Designing a minibinder against a PaaI family thioesterase

The target is a PaaI family thioesterase from Bacillales.

Target sequence: MKTDTDYLDWLKDHFESSPYWKTLGISFHSLEKGDVCVKLVVTEKVKNINNTLHGGAIVSLLDVAISSTLRSLQPELVTTVSLTTNFINPAKLGKTVYATANVVSSKSRIQYVESEVLDEDGLIIANAVGVFSLIKKKD

Starting binder sequence: DRVLREYQRVRGALRDEEAIDLLIAIYPMYRNTLRQAARGLLDREQFERKMRRINDAFSELERLARRSGVSVEPIREFRRAAVEELERAYRAAQ

A model of the two together, with the target as the first chain:
Amino acid sequence: MKTDTDYLDWLKDHFESSPYWKTLGISFHSLEKGDVCVKLVVTEKVKNINNTLHGGAIVSLLDVAISSTLRSLQPELVTTVSLTTNFINPAKLGKTVYATANVVSSKSRIQYVESEVLDEDGLIIANAVGVFSLIKKKD
Amino acid sequence: DRVLREYQRVRGALRDEEAIDLLIAIYPMYRNTLRQAARGLLDREQFERKMRRINDAFSELERLARRSGVSVEPIREFRRAAVEELERAYRAAQ
């Protein structure tokens, strides 16, 4: 990649074309270096039996917010080591939810991170803290 | 939480889809920046860059609101609240 803009354009397409992102309906709401927001609509495919966003989909959105934020900062591949999640409020069927993440601390390949999910009204749906590792064999 | 109330007021007032999409991008980014500032993760240059991005987004939101005939005053109140909180968090972490 010759520029940050070229890399971020590639990154957007790379993640949005992923089978898992397509299956869950995840896309970027915004993408800048270190400033990433991903979104997901609560469709029939991702709801639980109570017509709210499934906890597994919430965890997935938190995870991808972190991984895409890390990938926006540097090209290394990332792997999840741990992700501890608090489920705070439900997200109802038909709503859109949004996730962001921050790197709290870096020690070599180890990234200490945080993430949160909000609904369209700014209500906190979930948050997480985690540990991610950078892998030097990039694409 | 004053910033959340101001956000919700603007959210309820907008009708233009482009404006609503931009507004929804502003609030999560505000919260993310607030956490970074409060944790002392931003040096002066980084904070100023994030503030410029947020202020540029607010200016565009005001433009879109004017285009659709919606009052900009709720947006200005939201902007004021958000900027004040970000600056307070940044200064407190110095």
């Amino acid at each position: 990649m010759k520029t940050d803009t070229d890399y971020l354009d590639w990154l957007k397409d790379h993640f949005e074309s992923s089978p898992y992102w397509k299956t869950l309906g995840i896309s970027f709401h915004s993408l800048e270096k270190g400033d990433v927001c991903v979104k997901l609509v609560v469709t029939e495919k991702v709801k639980n039996i109570n017509n709210t966003l499934h906890g597994g989909a919430i965890v997935s959105l938190l995870d991808v917010a972190i991984s895409s934020t890390l990938r926006s900062l540097q090209p290394e591949l990332v792997t999840t080591v741990s992700l501890t999640t608090n489920f705070i409020n439900p997200a109802k069927l038909g709503k859109t939810v949004y996730a962001t993440a921050n790197v709290v601390s870096s020690k070599s390949r180890i990234q200490y991170v945080e993430s949160e999910v909000l609904d369209e009204d700014g209500l906190i749906i979930a948050n997480a803290v985690g540990v991610f590792s950078l892998i030097k064999k990039k694409d | 939480d004053r910033v959340l109330r101001e956000y919700q007021r603007v959210r309820g007032a907008l009708r233009d889809e482009e404006a609503i999409d931009l507004l929804i991008a502003i609030y999560p980014m505000y919260r993310n920046t607030l956490r970074q500032a409060a944790r002392g993760l931003l040096d002066r240059e980084q904070f100023e860059r994030k503030m410029r991005r947020i202020n540029d987004a607010f200016s565009e939101l005001e433009r879109l609101a004017r285009r659709s005939g919606v009052s900009v005053e709720p947006i200005r109140e939201f902007r004021r609240a958000a900027v004040e909180e970000l600056e307070r968090a940044y200064r407190a972490a110095q």

All structures and outcomes here are computed predictions, plausible but never measured.

Trial 1. In terms of predicted binding, Asp21Ser/Leu41Ala makes the binder superior to the starting design. Ser21, in binder helix 2, keeps the aspartate's backbone hydrogen bond to target His29, while loop residue 41 stops resting against target Val104. These contacts do not explain the gain, and neither change is tested alone. Both carry forward into the running best.

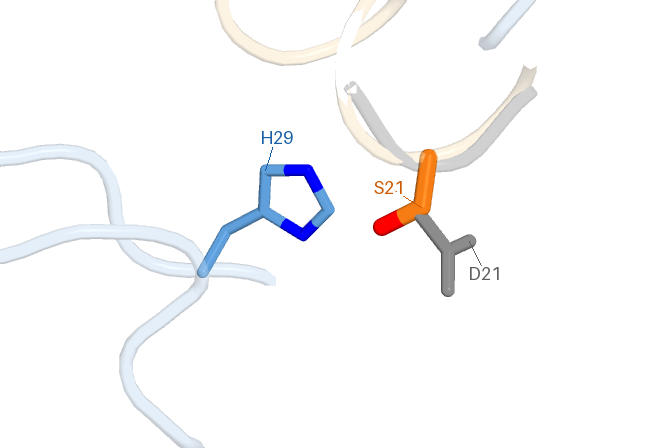
Asp21Ser beside target His29, with the old side chain gray, the new one orange and the target blue. Only one of the repeated predictions is pictured each time, with dashes for its possible hydrogen bonds; the description keeps to bonds found in a majority of the models.

Trial 2. There is reason to expect that Asn32Ser makes binding neither stronger nor weaker. In helix 2, Asn32 lies against target Thr100 and Asn102 and hydrogen-bonds to Asn102 and the Ala101 backbone. Serine bonds only to Asn102, which apparently suffices. The running best keeps asparagine.

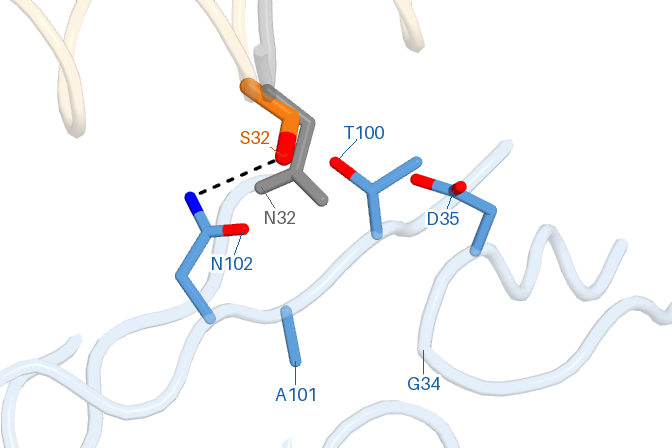
Asn32Ser with target Thr100, Ala101 and Asn102.

Trial 3. Predicted binding verdict, Ser21Gln in the binder: steady. The longer glutamine leans on target His29 and keeps the backbone hydrogen bond, which forms with aspartate, serine and glutamine alike. The added contact brings no evident benefit, so serine stays.

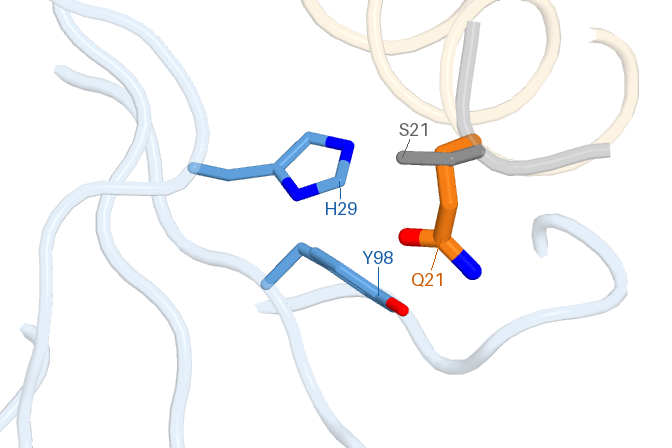
Ser21Gln with target His29 and Tyr98.

Trial 4. In terms of modelled binding, Arg11Ile/Met29Gln leaves the binder on par with the running best. Arg11, in helix 1, forms salt bridges with target Glu120 and Asp121, which isoleucine only grazes. Residue 29, in helix 2, hardly reaches target Asp35 in either form. Those salt bridges therefore look dispensable, but neither change is kept.

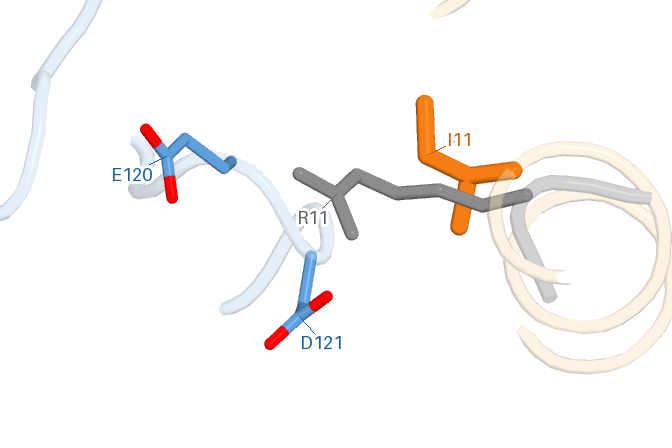
Arg11Ile with target Glu120 and Asp121.

Trial 5. There is reason to expect that Pro28Ala makes binding stronger. This helix 2 position trades contact with target Leu118 for Cys37, while binder Met29 settles against target Asp35 and binder Arg35 gains a hydrogen bond to target Thr100. Proline lacks the amide hydrogen that helices use for internal bonding, so replacing it may let the helix sit better. Ala28 carries forward.

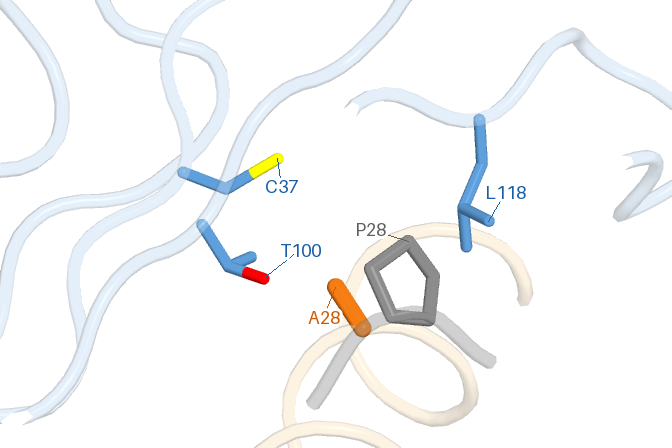
Pro28Ala with target Cys37, Thr100 and Leu118.

Trial 6. Predicted binding verdict, Ala28Gly: steady. Without its methyl group, the residue leaves target Cys37 and merely brushes Thr100. This suggests that the previous gain owes more to removing proline than to touching Cys37. Alanine stays.

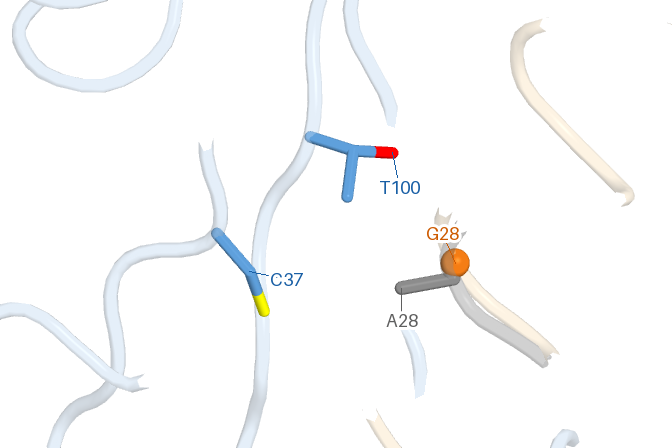
Ala28Gly with target Cys37 and Thr100.

Trial 7. In terms of predicted binding, Arg35Ala is on par with the running best. From helix 2, Arg35 forms salt bridges with target Glu114 and Glu116 and a hydrogen bond to Thr100, all of which alanine loses. Binder Arg31 and Arg39 pair with the same glutamates and may cover the loss. Arg35 is retained.

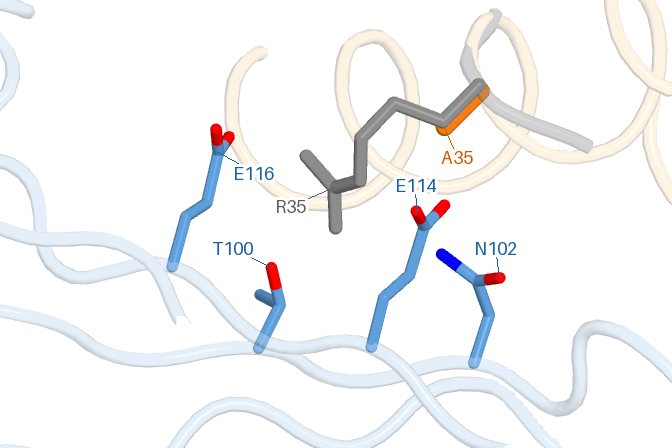
Arg35Ala with target Thr100, Asn102, Glu114 and Glu116.

Trial 8. There is reason to expect that Tyr7Arg/Arg53Asn weakens binding. In helix 1, Arg7 reproduces tyrosine's contacts with target Asp121 and the Glu120 backbone. In helix 3, the short, neutral Asn53 loses arginine's salt bridge to target Asp35 and hydrogen bond to the Lys33 backbone. That loss is a plausible cause, but binder Leu4, Ile24 and Ala28 also lose contacts, and neither change is isolated. Both are dropped.

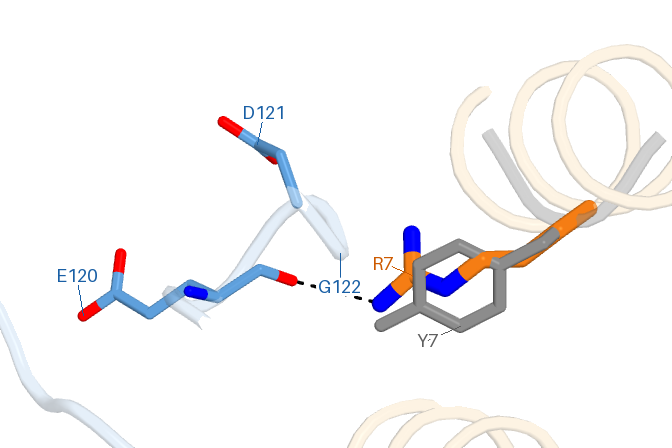
Tyr7Arg with target Glu120, Asp121 and Gly122.

Trial 9. Computed binding verdict, Arg31Ser: steady. The salt bridge from this helix 2 position to target Glu116 becomes a hydrogen bond. A neutral partner may be enough while binder Arg35 still supplies positive charge. Arg31 stays.

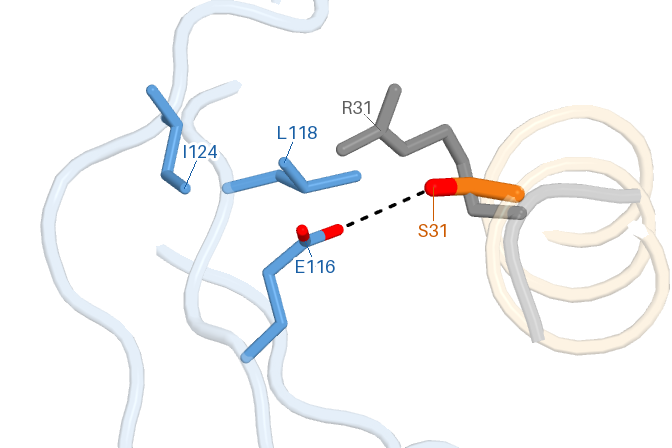
Arg31Ser with target Glu116, Leu118 and Ile124.

Trial 10. In terms of predicted binding, Arg35Asn/Lys50Ser makes the binder inferior to the running best. Asn35 only skims target Glu114 and Glu116, and Ser50, in helix 3, gives up lysine's salt bridge to target Asp35 and hydrogen bond to the Gly34 backbone. Since alanine is tolerated at 35, suspicion falls on losing Lys50, or on losing both charges together. Neither change is kept.

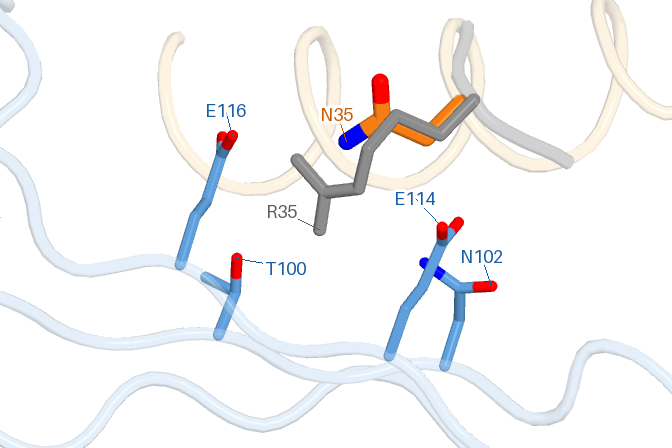
Arg35Asn with target Thr100, Asn102, Glu114 and Glu116.

Trial 11. There is reason to expect that Tyr27Leu/Arg39Glu, both in helix 2, leaves binding much the same. Leucine preserves tyrosine's hydrophobic contact with target Leu118 but not its contact with Gly122. Arg39 lies against target Val104 and pairs with Glu114, whereas Glu39 brings a like charge near that glutamate. New hydrogen bonds, including one from Glu39 to target Asn102, may offset the repulsion. The running best stands.

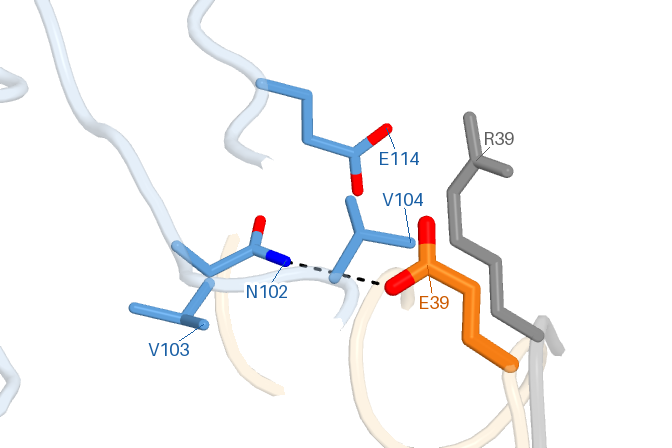
Arg39Glu with target Asn102, Val104 and Glu114.

Trial 12. Predicted binding verdict, Arg35His: steady. Histidine replaces arginine's network with a hydrogen bond to target Glu116, and binder Arg11 picks up a salt bridge to target Asp121. As with alanine, position 35 seems forgiving while the other basic residues remain. Arginine stays.

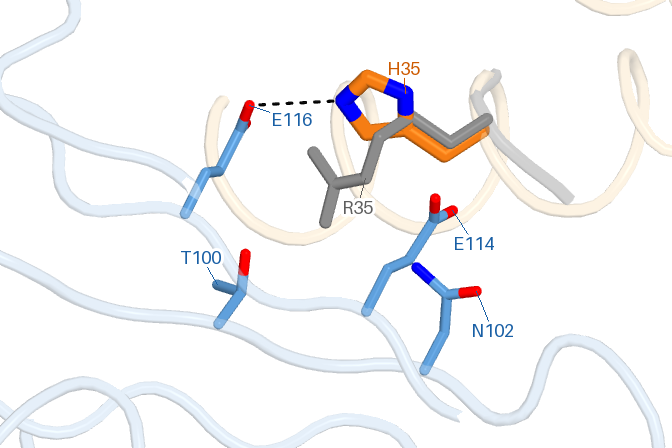
Arg35His with target Thr100, Asn102, Glu114 and Glu116.

Trial 13. In terms of modelled binding, Arg39Phe/Arg53Trp is inferior to the running best. Phe39 still covers target Val104 and Glu114 but cannot form a salt bridge. Trp53 loses target Asp35 and the Lys33 backbone, and scarcely meets Glu32. Aromatic bulk seems a poor substitute for charge, perhaps especially at 53, which also changes in trial 8. Both changes are discarded.

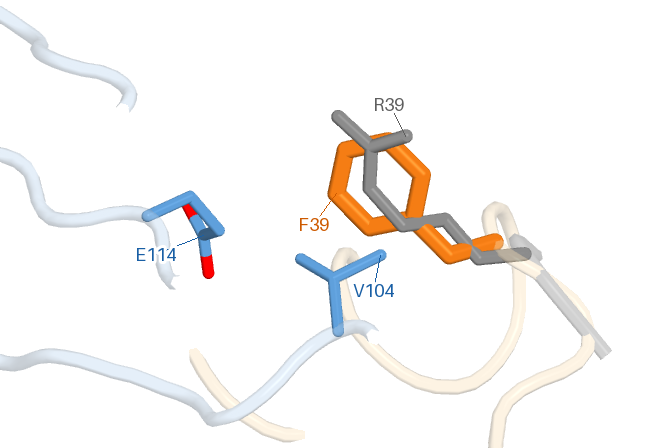
Arg39Phe with target Val104 and Glu114.

Trial 14. There is reason to expect that Asn32Val/Ala89Thr strengthens binding. Valine gives up hydrogen bonds to target Ala101 and Asn102 and nestles against Thr100, whose methyl group may suit a nonpolar neighbor. Binder Arg31, Arg35 and Lys50 gain contacts with target Leu118, Asn102 and Asp35, respectively. Residue 89, in helix 4, has no lasting target contact before or after, so valine is the likelier contributor, though it is not tested alone. Both carry forward.

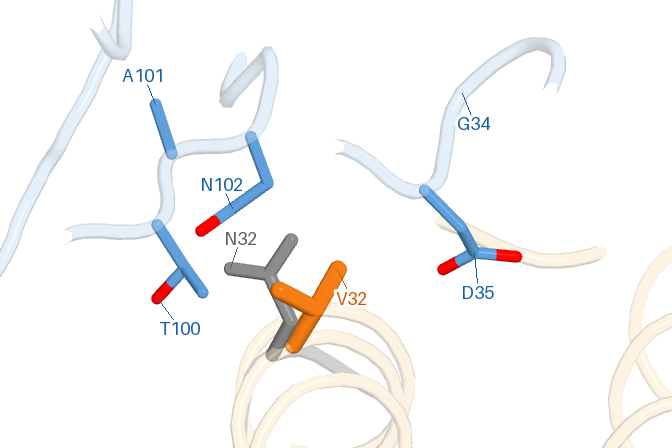
Asn32Val with target Thr100, Ala101 and Asn102.

Trial 15. Predicted binding verdict, Leu4Asn/Tyr7Ile: worsened. Binder Leu4 rests on target Gly122, while binder Tyr7 lies against target Asp121 and hydrogen-bonds to the Glu120 backbone. Neither replacement holds a stable contact, so helix 1 probably loosens its grip on this target loop. Neither is kept.

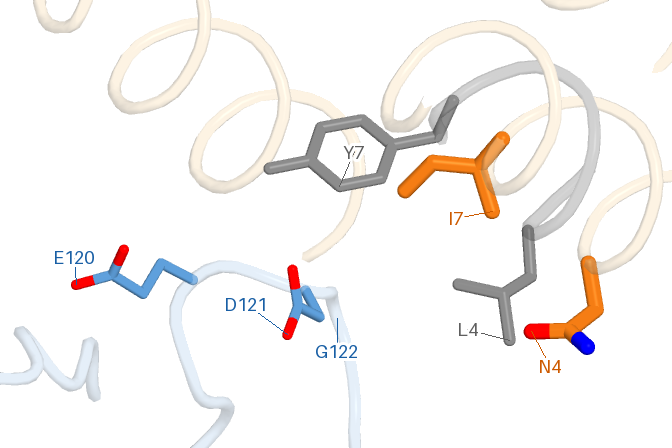
Leu4Asn/Tyr7Ile with target Glu120, Asp121 and Gly122.

Trial 16. In terms of predicted binding, Leu4Asn/Arg11Phe makes the binder far inferior to the running best. Asn4 exchanges leucine's contact with target Gly122 for a hydrogen bond to the Asp121 backbone. Residue 11 now only grazes the target loop as either arginine or phenylalanine, and binder Arg39 and Lys50 lose some contacts. Leu4Asn is common to this setback and the previous one, but the contacts do not fully explain so large a drop. Both changes are dropped.

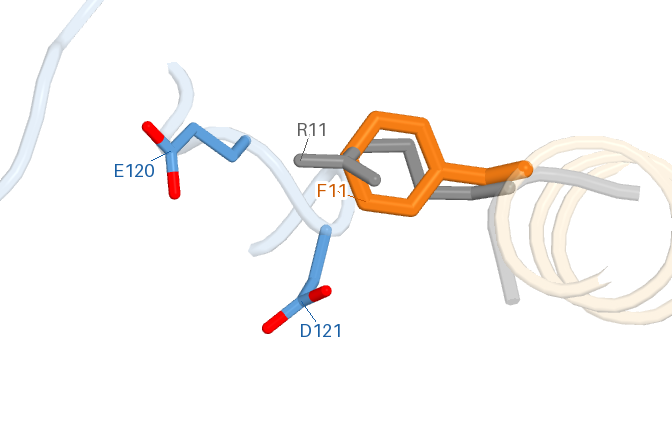
Arg11Phe with target Glu120 and Asp121.

Trial 17. There is reason to expect that Arg35Asn/Lys50Glu makes binding much weaker. The binder cannot be placed reliably on the target, so its new contacts are unknown. Compared with trial 10, position 50 is negative instead of neutral, and repulsion from its former partner, target Asp35, may compound the lost salt bridges. The running best stands.

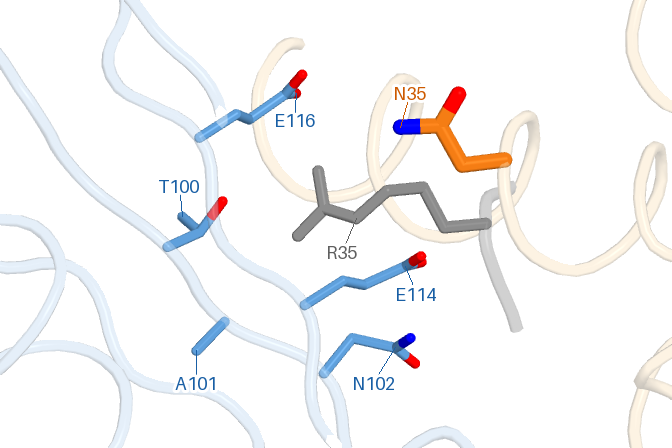
Arg35Asn with target Thr100, Asn102, Glu114 and Glu116.

Trial 18. Computed binding verdict, Met29Phe/Arg31Lys: steady. Phenylalanine sits against target Asp35 as methionine does, and lysine preserves the salt bridge to target Glu116 and the contact with Leu118. Conserved chemistry probably explains the tolerance, even though binder Lys50 and Arg53 lose hydrogen bonds to the target backbone. Neither change is adopted.

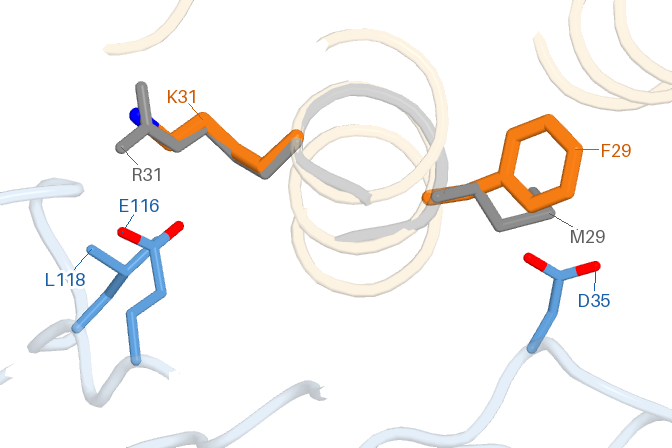
Met29Phe/Arg31Lys with target Asp35, Glu116 and Leu118.

Trial 19. In terms of predicted binding, Arg31Met/Arg35Ile is far inferior to the running best. No trustworthy bound arrangement emerges. Both arginines pair with target Glu116, and their nonpolar replacements can offer it no comparable interaction. Each can be replaced singly (trials 7, 9 and 12), suggesting that they back each other up. Both arginines stay.

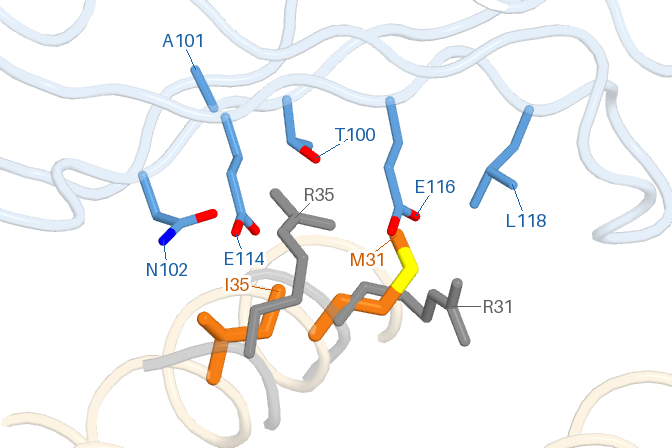
Arg31Met/Arg35Ile with target Glu114, Glu116 and Leu118.

The overall best design comes from trial 14 and carries Asp21Ser/Pro28Ala/Asn32Val/Leu41Ala/Ala89Thr. It is predicted to bind far better than the starting design, with a confidently modelled interface.

Final binder sequence: DRVLREYQRVRGALRDEEAISLLIAIYAMYRVTLRQAARGALDREQFERKMRRINDAFSELERLARRSGVSVEPIREFRRAAVEELERTYRAAQ

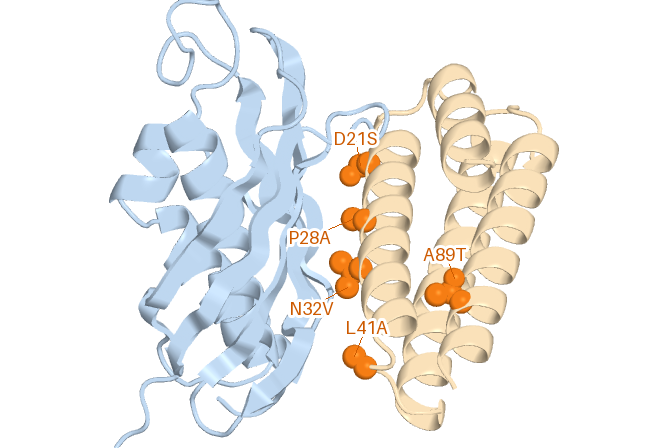
The final complex, with the target pale blue, the binder pale orange and side chains that differ from the start as orange spheres.

The predictions favor a binder that meets this target's acidic strand residues with positive charge. In helix 2, Arg31, Arg35 and Arg39 engage target Glu114 and Glu116, and lysine also serves at 31. In helix 3, Lys50 and Arg53 engage target Asp35 and the neighboring backbone.

Elsewhere on helix 2, they favor a small residue such as alanine or glycine at 28, probably valine at 32 against target Thr100, and a hydrophobic side chain at 27 against target Leu118. Binder Ser21 and Ile24 meet target His29, while Leu4 and Tyr7 appear to anchor helix 1 on the target loop from Glu120 to Gly122. Binder positions 21 and 29 tolerate some variety.

The predictions argue against proline at binder position 28, nonpolar residues at both 31 and 35, and replacing Leu4 along with Tyr7 or Arg11. They also disfavor every tested pair that removes the positive charge at 50 or 53, above all the one that puts an acid at 50.